Researcher: The target is a putative acetyltransferase from Vibrio caribbeanicus, with this sequence: MRIRFQTATDKEYAEHLVKSNMAPYYQARGIEWDSPRYQMSWKEFDNYEVLVGDIRVGVARFTYDDATTYIRDLQIEPGHQGQGLGSECFSHIKTRAIQRGSSRIILRAFEENPAIKLYRYLGYRKIRAGQGLIEMQLLLGNEHIKPPSL

The starting minibinder is: MTLEELKEEIKELVKEKGVEAEELLGLIQFLIDDPEDIKEVIEEFKELVETEGPEKAAKAIMNKLYLKYGVN

Predicted starting complex, target first:
């Protein structure tokens, strides 16, 4: 299965997908979705659609500093989950971050998010935890780490 | 304002505003590294407390932080 990232222009699609996928975590915390705030992030983030062939299946959104690629959103449509697309997205993101000259990739997740097991399997390591959140890092650049067998 | 001065201000806010401020200020410390960004969020929280009360203000700011800093 070959994925690609394409510059996203459909922020309504992206907002709907992220809101829908993240709703259980927000509901558990009593936090309401803030659409104006999400729309402001569109101007601040580097936004991509995730495609398989010509089929849009998700969203990937980033920010950067000198040494770091930050994954701000990575969301796959529920109907396309469980098919290895998450792992393919992270492989693509790793290549992209290396090409940009990043020395690391950072993401944050709610601690109960089951995707944390996938992140750890892909070589991300916890660097902070607190407030119901976990921050994970993948170091880039010096050594190729063999992907584990799936 | 220095990071140490901001930390002292956070302690005073927790003392004055209770549990809701404690949760928000812990999140600020986890998500935000830049002292100027911390200062801006604290000032916004203080302003919102005056109009909405500490519980509603804390939740509104926490919602902003989750979206601004991207949590998966």
């Amino acid at each position: 299965m070959r994925i690609r990232f394409q510059t996203a222009t459909d922020k309504e699609y992206a907002e709907h997908l992220v809101k829908s996928n993240m709703a259980p975590y927000y509901q558990a915390r009593g936090i309401e979705w803030d659409s104006p705030r999400y729309q402001m992030s569109w101007k601040e983030f580097d936004n991509y659609e995730v495609l398989v062939g010509d089929i849009r299946v998700g969203v990937a959104r980033f920010t950067y500093d000198d040494a770091t690629t930050y994954i701000r959103d990575l969301q796959i449509e529920p109907g396309h989950q469980g098919q290895g697309l998450g792992s393919e997205c992270f492989s693509h993101i790793k290549t992209r971050a290396i090409q940009r000259g990043s020395s690391r990739i950072i993401l944050r997740a709610f601690e109960e998010n089951p995707a944390i097991k996938l992140y750890r399997y892909l070589g991300y390591r916890k660097i902070r935890a607190g407030q119901g959140l976990i921050e994970m890092q993948l170091l880039l650049g010096n050594e190729h780490i063999k992907p584990p067998s799936l | 304002m220095t990071l140490e001065e901001l930390k002292e201000e956070i302690k005073e806010l927790v003392k004055e505003k209770g549990v809701e401020a404690e949760e928000l200020l812990g999140l600020i410390q986890f998500l935000i590294d830049d002292p100027e960004d911390i200062k801006e969020v604290i000032e916004e929280f203080k302003e919102l407390v005056e109009t909405e009360g500490p519980e509603k203000a804390a939740k509104a700011i926490m919602n902003k932080l989750y979206l601004k800093y991207g949590v998966n």

Modeller: None of these binders has been made or tested, so the structures and binding effects are all predictions.

Researcher: The first round changes the binder by L27→F/F30→L/V71→A. What do the original residues touch?

Modeller: In the second helix, L27 grazes target Q131 and L133, while F30 lies along the target's R128–G130, L133 and I134. V71, in the tail, meets target A109, F110 and L133. Predicted affinity decreases sharply, so the starting design remains the baseline. No reliable bound arrangement emerges, though shrinking two hydrophobic side chains around target L133 is a plausible cause.

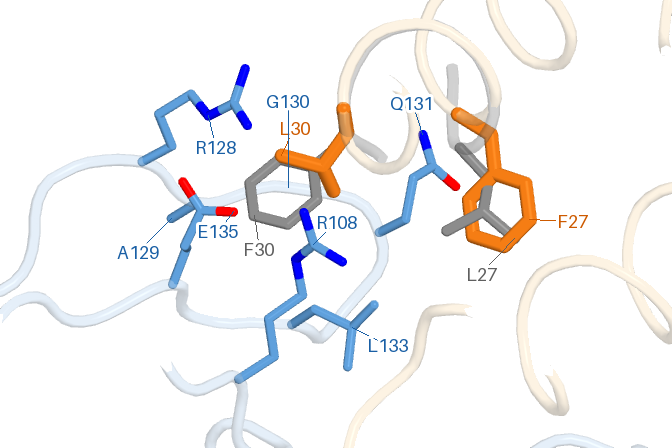
Binder F30→L and L27→F near target R128, Q131 and L133, with old side chains gray, new ones orange and target residues blue. Throughout, dashed lines are the polar contacts of just the one model drawn; the text follows the consensus of the predictions, so the two can differ.

Researcher: What about Y66→L/G70→S?

Modeller: Y66, in the binder's fourth helix, rests against target I31, F110 and L133, and G70 just reaches target R72 and R108. The pair is predicted to impair binding and is dropped. The placement is again too uncertain to read contacts from.

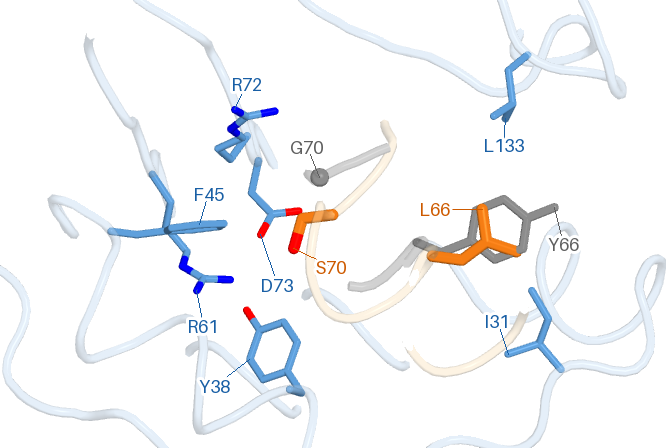
Binder Y66→L and G70→S near target I31, R72 and L133.

Researcher: Next comes F45→Y/N63→F.

Modeller: Binder F45 has no lasting target contact. N63, in the fourth helix, touches target I31 and hydrogen-bonds to the backbone of target E32. Predicted affinity increases greatly, making this the baseline. Y45 stays off the interface, while F63 gives up the hydrogen bond and spreads across target Y26, I31, W33, D34 and R37. A broad ring probably suits this partly aromatic patch better than a small amide, although the replacements are not separated.

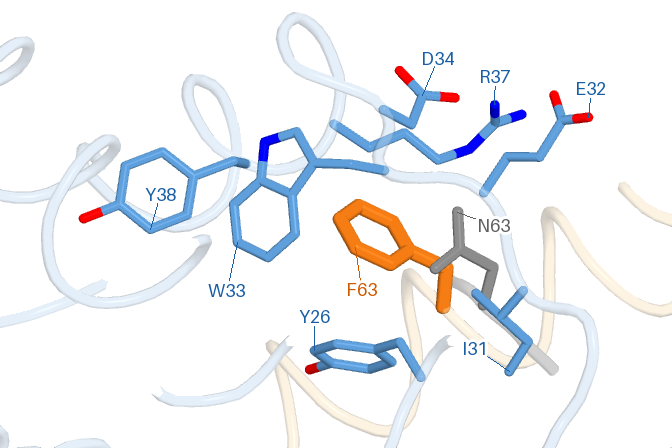
Binder N63→F among target Y26, I31, W33 and R37.

Researcher: How does Y66→W/N72→L fare?

Modeller: Binder Y66 now also reaches target Y26 and R29. The terminal N72 hydrogen-bonds with target L74, R108, F110 and N113. This combination is predicted to be harmful, and the baseline stays. W66 loses target L133. L72 gains packing and keeps its main-chain bonds, but cannot make the amide's bonds to the backbone of target L74 and R108. Either loss could matter.

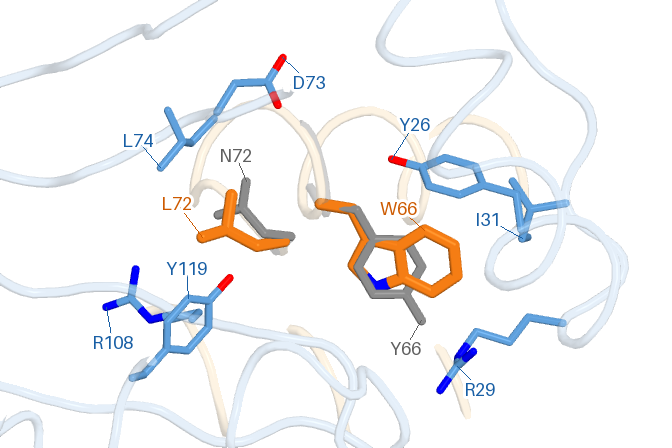
Binder N72→L and Y66→W near target Y26, I31, L74 and R108.

Researcher: And I10→M/I38→L, in the binder's first and third helices?

Modeller: Neither original residue keeps contact with the target. The pair is predicted to improve binding and joins the baseline. The new side chains also stay clear, but a salt bridge appears between binder K68 and target E44. Altered packing between the helices might be responsible; direct contacts don't explain the gain.

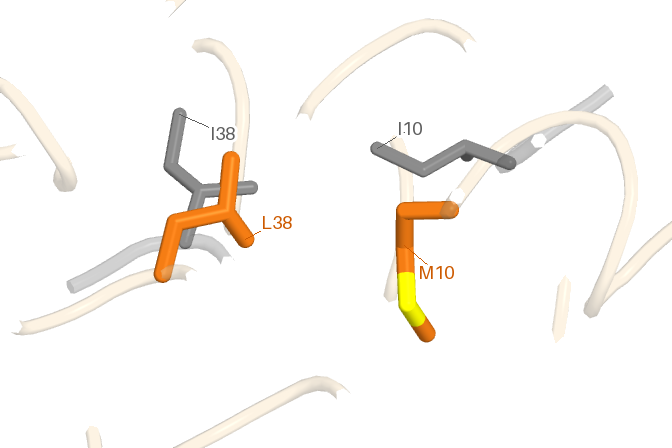
Binder I10→M and I38→L, with no target residue close enough to show.

Researcher: What happens with L27→R/F63→M?

Modeller: Binder L27 leans on target L133, and F63 covers the patch around target W33. The replacements are predicted to be tolerated without a gain, so neither is kept. R27 hydrogen-bonds to the backbone of target Q131 but brings positive charge near target R29. M63 still reaches target Y26, I31 and W33, suggesting that a long, flexible side chain can stand in for the ring.

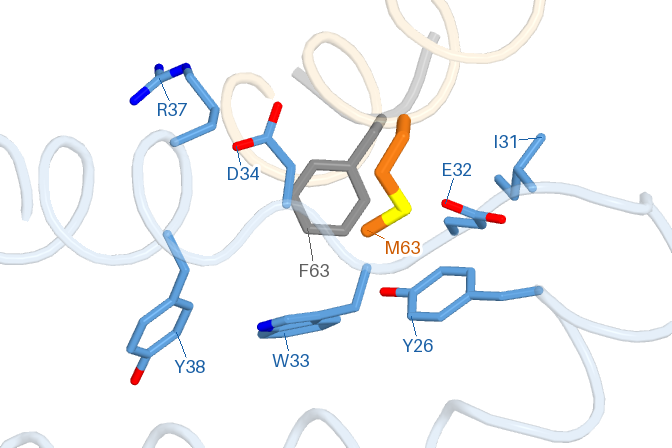
Binder F63→M beside target Y26, I31, E32 and W33.

Researcher: Take M62→V/F63→W, where binder M62 touches target I31 and F63 occupies the same patch.

Modeller: Predicted affinity decreases, and the baseline holds. Both new residues keep their predecessors' partners, but binder Y66 loses target I31 and L133. The bulkier indole or the branched valine may shift the helix.

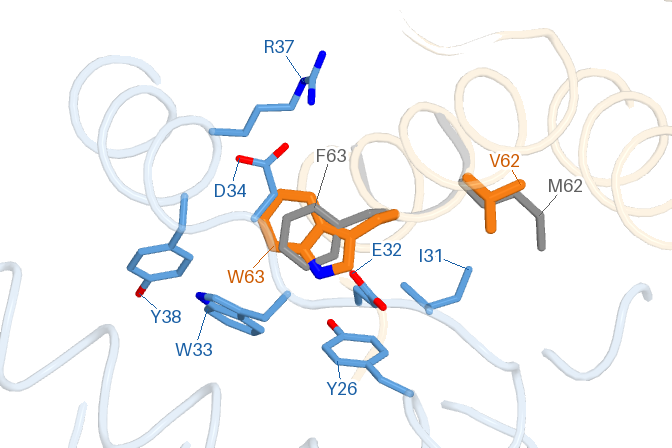
Binder F63→W and M62→V near target Y26, I31 and W33.

Researcher: What does K59→Q/F63→T do?

Modeller: Binder K59 touches target G30 and hydrogen-bonds to the backbone of target R29, one helical turn from F63 on its patch. The change is predicted to be severely damaging and is discarded. Q59 loses steady contact, and T63 retains only target I31 and D34. Threonine seems too short to reach the target's Y26 and W33, though the lost lysine may contribute.

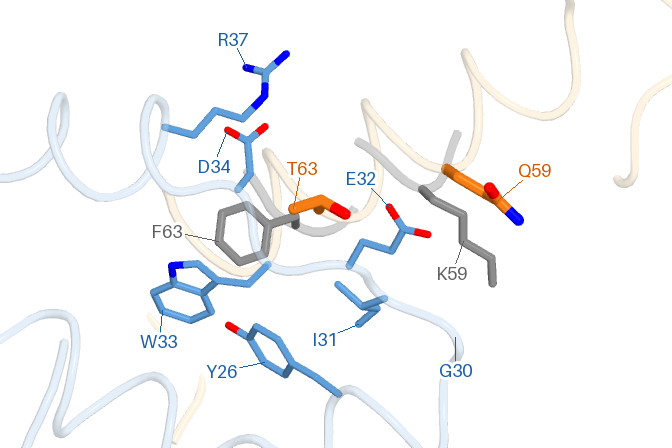
Binder F63→T and K59→Q near target Y26, G30, I31 and W33.

Researcher: Now consider E23→Q/F30→L/Y66→M.

Modeller: Binder E23 skims target Q131, F30 covers target R128–Q131 and L133, and Y66 spans target Y26, R29, I31, F110 and L133. Together the replacements are predicted to impair binding, so they are left out. Q23 remains marginal. L30 keeps the backbone bond to target R128 but otherwise touches only L133, and M66 loses target R29 and L133. Both rings probably supply coverage that these aliphatic side chains cannot.

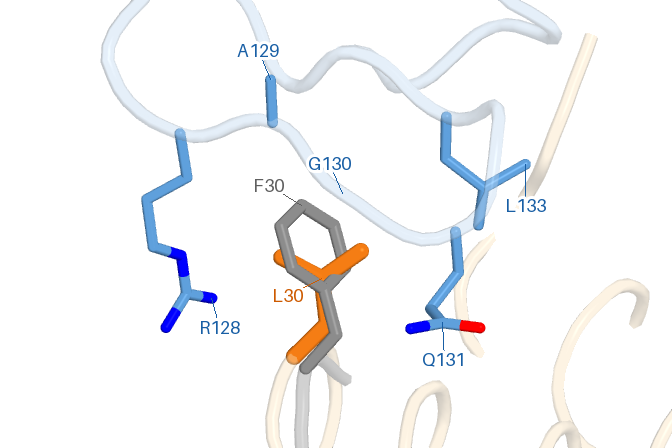
Binder F30→L beside target R128–Q131 and L133.

Researcher: How about F63→V/L67→K? Binder F63 sits against target Y26 and W33, among others, and L67 against target Y38.

Modeller: A large decrease in affinity is predicted, leaving the baseline as it is. K67 keeps target Y38, adds W33 and hydrogen-bonds to Y26. V63, like threonine, reaches only target I31 and D34, which again points to a short, branched side chain leaving the patch uncovered.

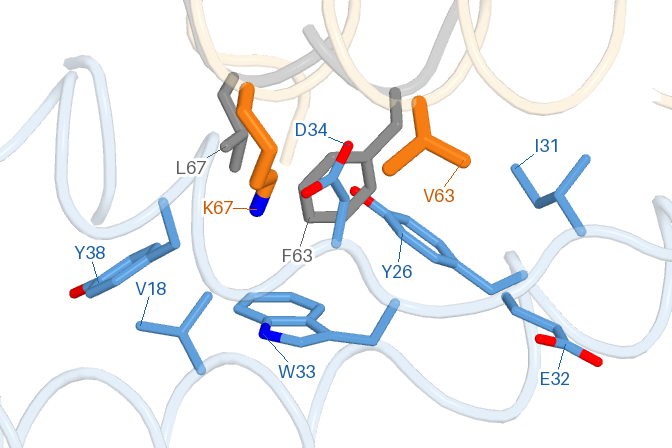
Binder F63→V and L67→K near target Y26, I31, W33 and Y38.

Researcher: What follows from K64→F/V71→P?

Modeller: Binder K64 only brushes target R37, while V71 sits on target A109, F110 and L133. Predicted affinity is essentially unchanged, and the pair is not adopted. F64 stays peripheral. P71 keeps valine's partners and adds target R108, so a compact hydrophobic residue appears sufficient. Binder N72 trades its bonds to target L74 and R108 for contacts with V18, M22 and Y26.

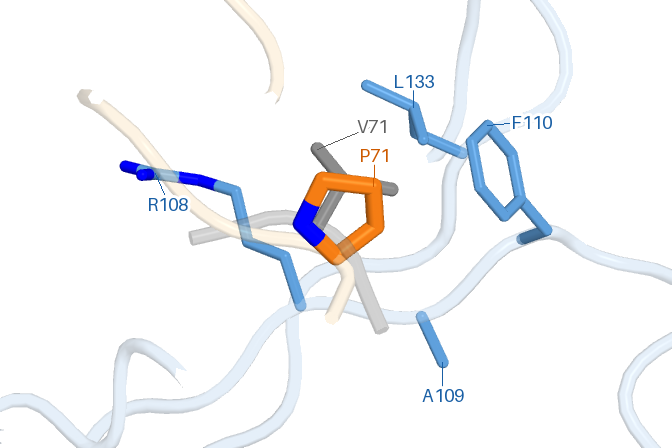
Binder V71→P against target R108, A109, F110 and L133.

Researcher: And E44→Q/Y69→F on the binder?

Modeller: Binder E44 forms a salt bridge with target R37, and the backbone of Y69 hydrogen-bonds to target R72 and R108. This is predicted to be harmless but no improvement, so the baseline stays. Q44 loses the bridge, which therefore looks dispensable. F69 keeps the backbone bonds, which need no tyrosine hydroxyl.

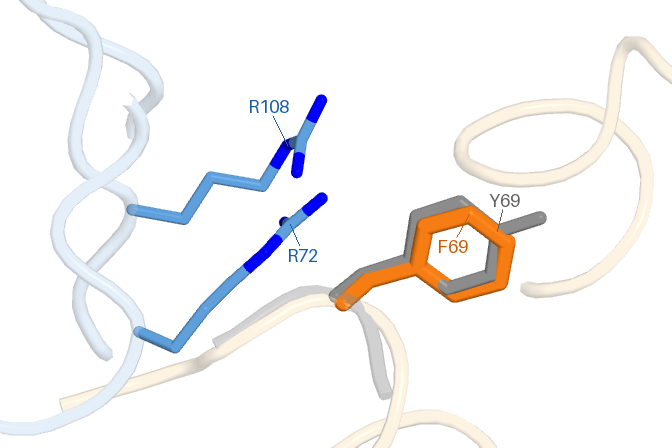
Binder Y69→F near target R72 and R108.

Researcher: Suppose the round is F63→H/Y69→H, with binder F63 on its patch and Y69 bonding through its backbone.

Modeller: Predicted binding stays about level, and neither is carried forward. H63 keeps target Y26, I31, W33 and D34, and hydrogen-bonds to the backbone of that aspartate. H69 preserves the bonds to target R72 and R108. A flat ring at binder position 63 apparently serves even when polar.

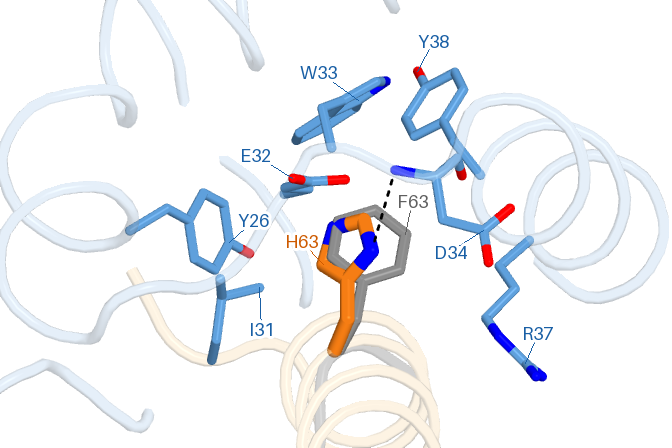
Binder F63→H beside target Y26, I31, W33 and D34.

Researcher: What comes of V14→T/V19→P/L67→I?

Modeller: Binder V14 and V19, in the first and second helices, lie off the interface, and L67 touches target Y38. The set is predicted to be advantageous and becomes the baseline. T14 and P19 make no steady target contact. I67 keeps target Y38, which binder F63 now reaches too, and K59 shifts its backbone partner from target R29 to G30. The fourth helix may sit better, but no single replacement can be credited.

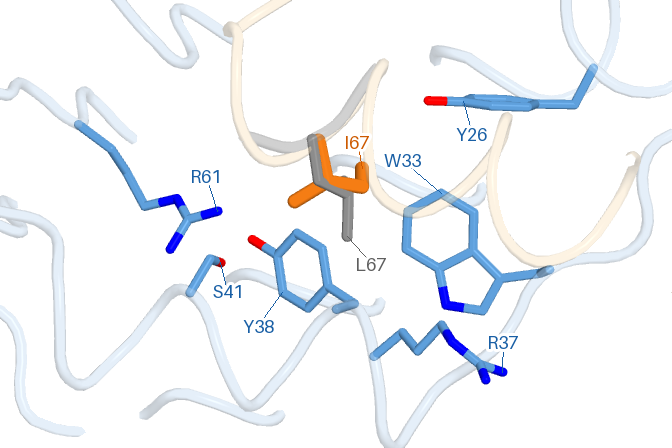
Binder L67→I near target W33, R37 and Y38.

Researcher: Then there is G70→D/V71→I in the binder's tail.

Modeller: G70 lightly contacts target I71, R72 and R108, and V71 rests on target A109, F110 and L133. Predicted affinity decreases, so the baseline is retained. D70 moves against target L133, while the new isoleucine leaves F110 and L133 for the target's I71 and L107, keeping A109. The tail seems to rearrange, perhaps because it needs glycine's flexibility, and a charge ends up beside a hydrophobic residue.

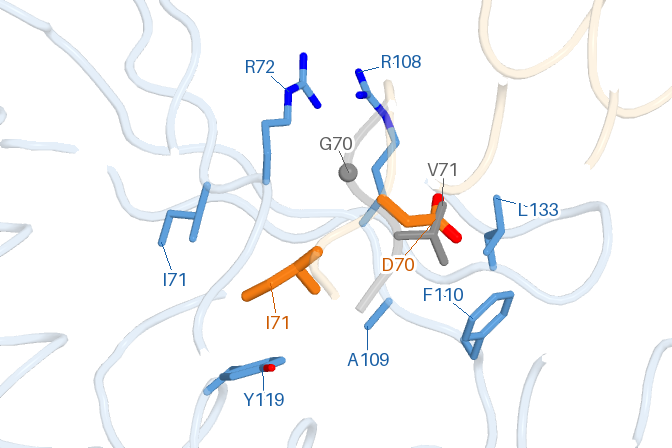
Binder V71→I and G70→D near target R108, A109, F110 and L133.

Researcher: What is the prediction for M62→L/F63→T/V71→P?

Modeller: Binder M62 grazes target I31, F63 covers the patch from target Y26 to Y38, and V71 meets target A109, F110 and L133. The trio is predicted to be very harmful and is set aside. L62 loses contact, and T63 merely skims target I31, E32 and D34. P71 has the same partners as when it was tolerated, making the missing ring the likeliest cause.

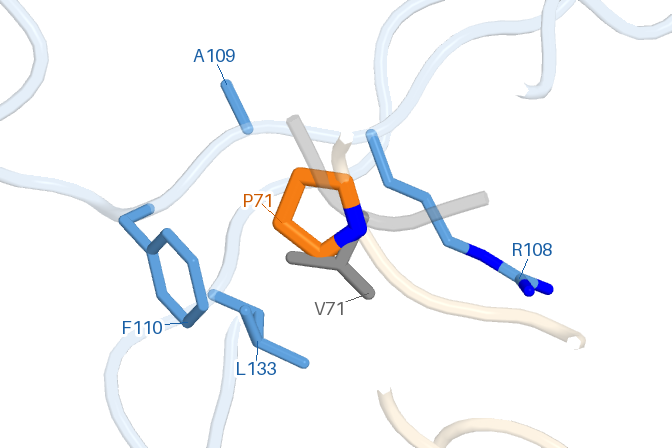
Binder V71→P beside target R108, A109, F110 and L133.

Researcher: And P19→V/E22→K/I28→V? All are in the binder's second helix, without steady target contacts.

Modeller: Affinity is predicted to stay much the same, as does the baseline. The new residues remain off the interface. Restoring valine at binder position 19 suggests that proline was not essential to the earlier gain, though the accompanying replacements could mask an effect.

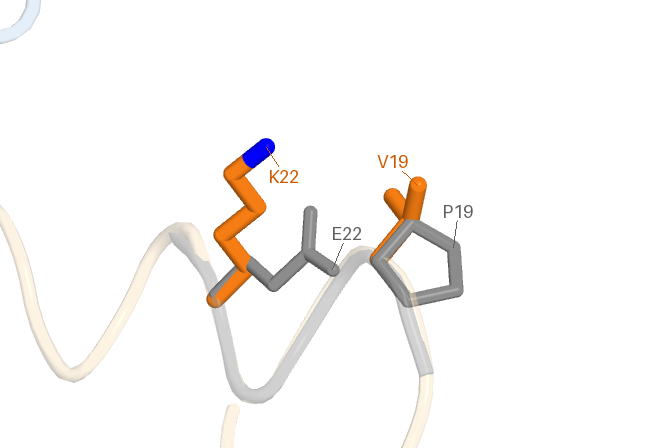
Binder P19→V and E22→K, with no target residue near enough to draw.

Researcher: How does Y66→V/G70→W turn out?

Modeller: Binder Y66 links target Y26, R29 and I31 with F110 and L133, while G70 lies lightly against target R72 and R108. The pair is predicted to impair binding severely and is not kept. V66 holds only target Y26 and I31. W70 meets target Y70, R72 and R108, but binder Y69 loses its bond to target R72. Lost coverage and a crowded tail could both contribute.

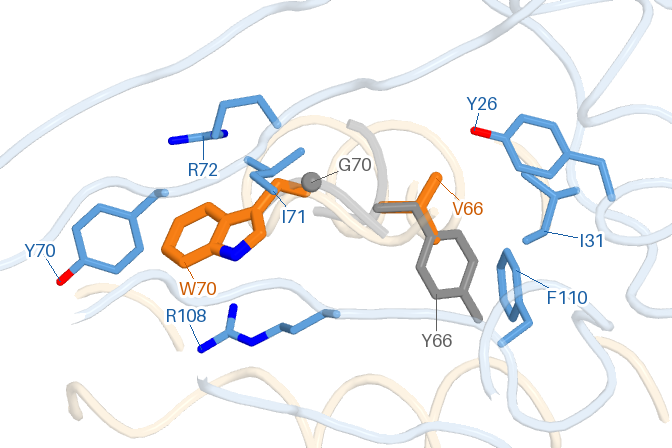
Binder Y66→V and G70→W near target Y26, I31, R72 and F110.

Researcher: What about K64→Y/N72→M?

Modeller: Binder K64 is marginally in contact with target R37, and N72 bonds to target L74, R108, F110 and N113. The change is predicted to be neutral, so the baseline stands. Y64 stays peripheral. M72 keeps the main-chain bonds and nestles among target I71, D73, L74 and L107, perhaps offsetting the lost amide. That casts more suspicion on W66 in the earlier round with leucine here.

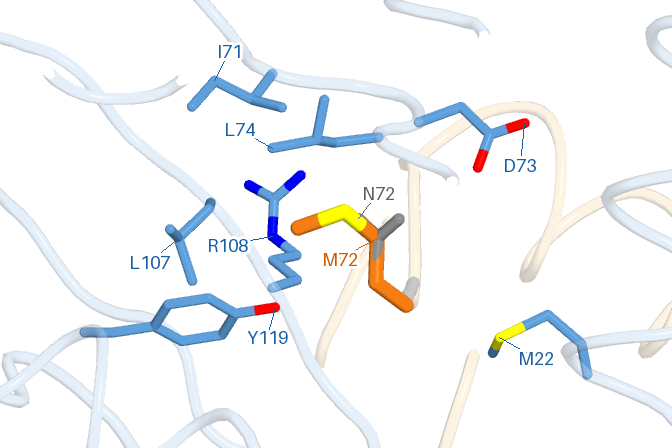
Binder N72→M among target I71, D73, L74 and L107.

Researcher: Which design is best overall?

Modeller: It carries I10→M/V14→T/V19→P/I38→L/F45→Y/N63→F/L67→I. Its predicted affinity is far above the start's, and its interface is modelled with confidence. The sequence is: MTLEELKEEMKELTKEKGPEAEELLGLIQFLIDDPEDLKEVIEEYKELVETEGPEKAAKAIMFKLYIKYGVN

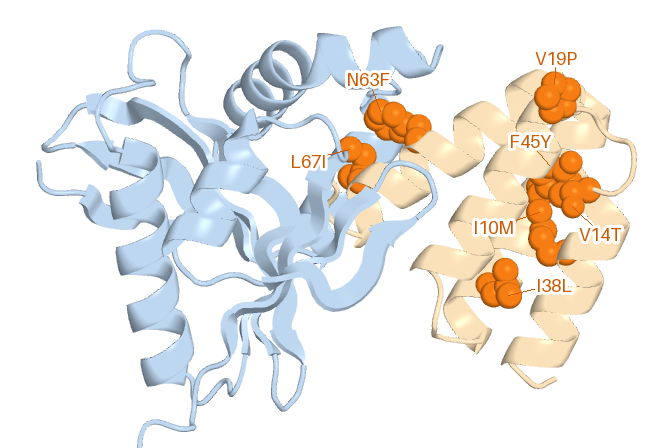
The final complex, with the target pale blue, the binder pale orange and side chains that differ from the start as orange spheres.

Researcher: What does this target want from a binder?

Modeller: With the caution that replacements always come in groups, the predictions favor aromatic coverage from binder positions 30, 63 and 66. F63 covers target Y26, I31 and W33, where methionine or histidine also appears acceptable. Y66 spans target I31, F110 and L133, and F30 lies along target R128–L133. Supporting these are binder I67 on target Y38, K59 at target G30, and a compact valine or proline at binder position 71.

They also favor a tail that keeps G70 and offers backbone hydrogen bonds to target R72, R108, F110 and N113. Binder positions 44, 64, 69 and 72 allow some variation. The choices to avoid on the binder are short, branched residues at 63, leucine at 30, tryptophan at 63 or 66, aliphatic residues at 66, and adding a side chain at 70.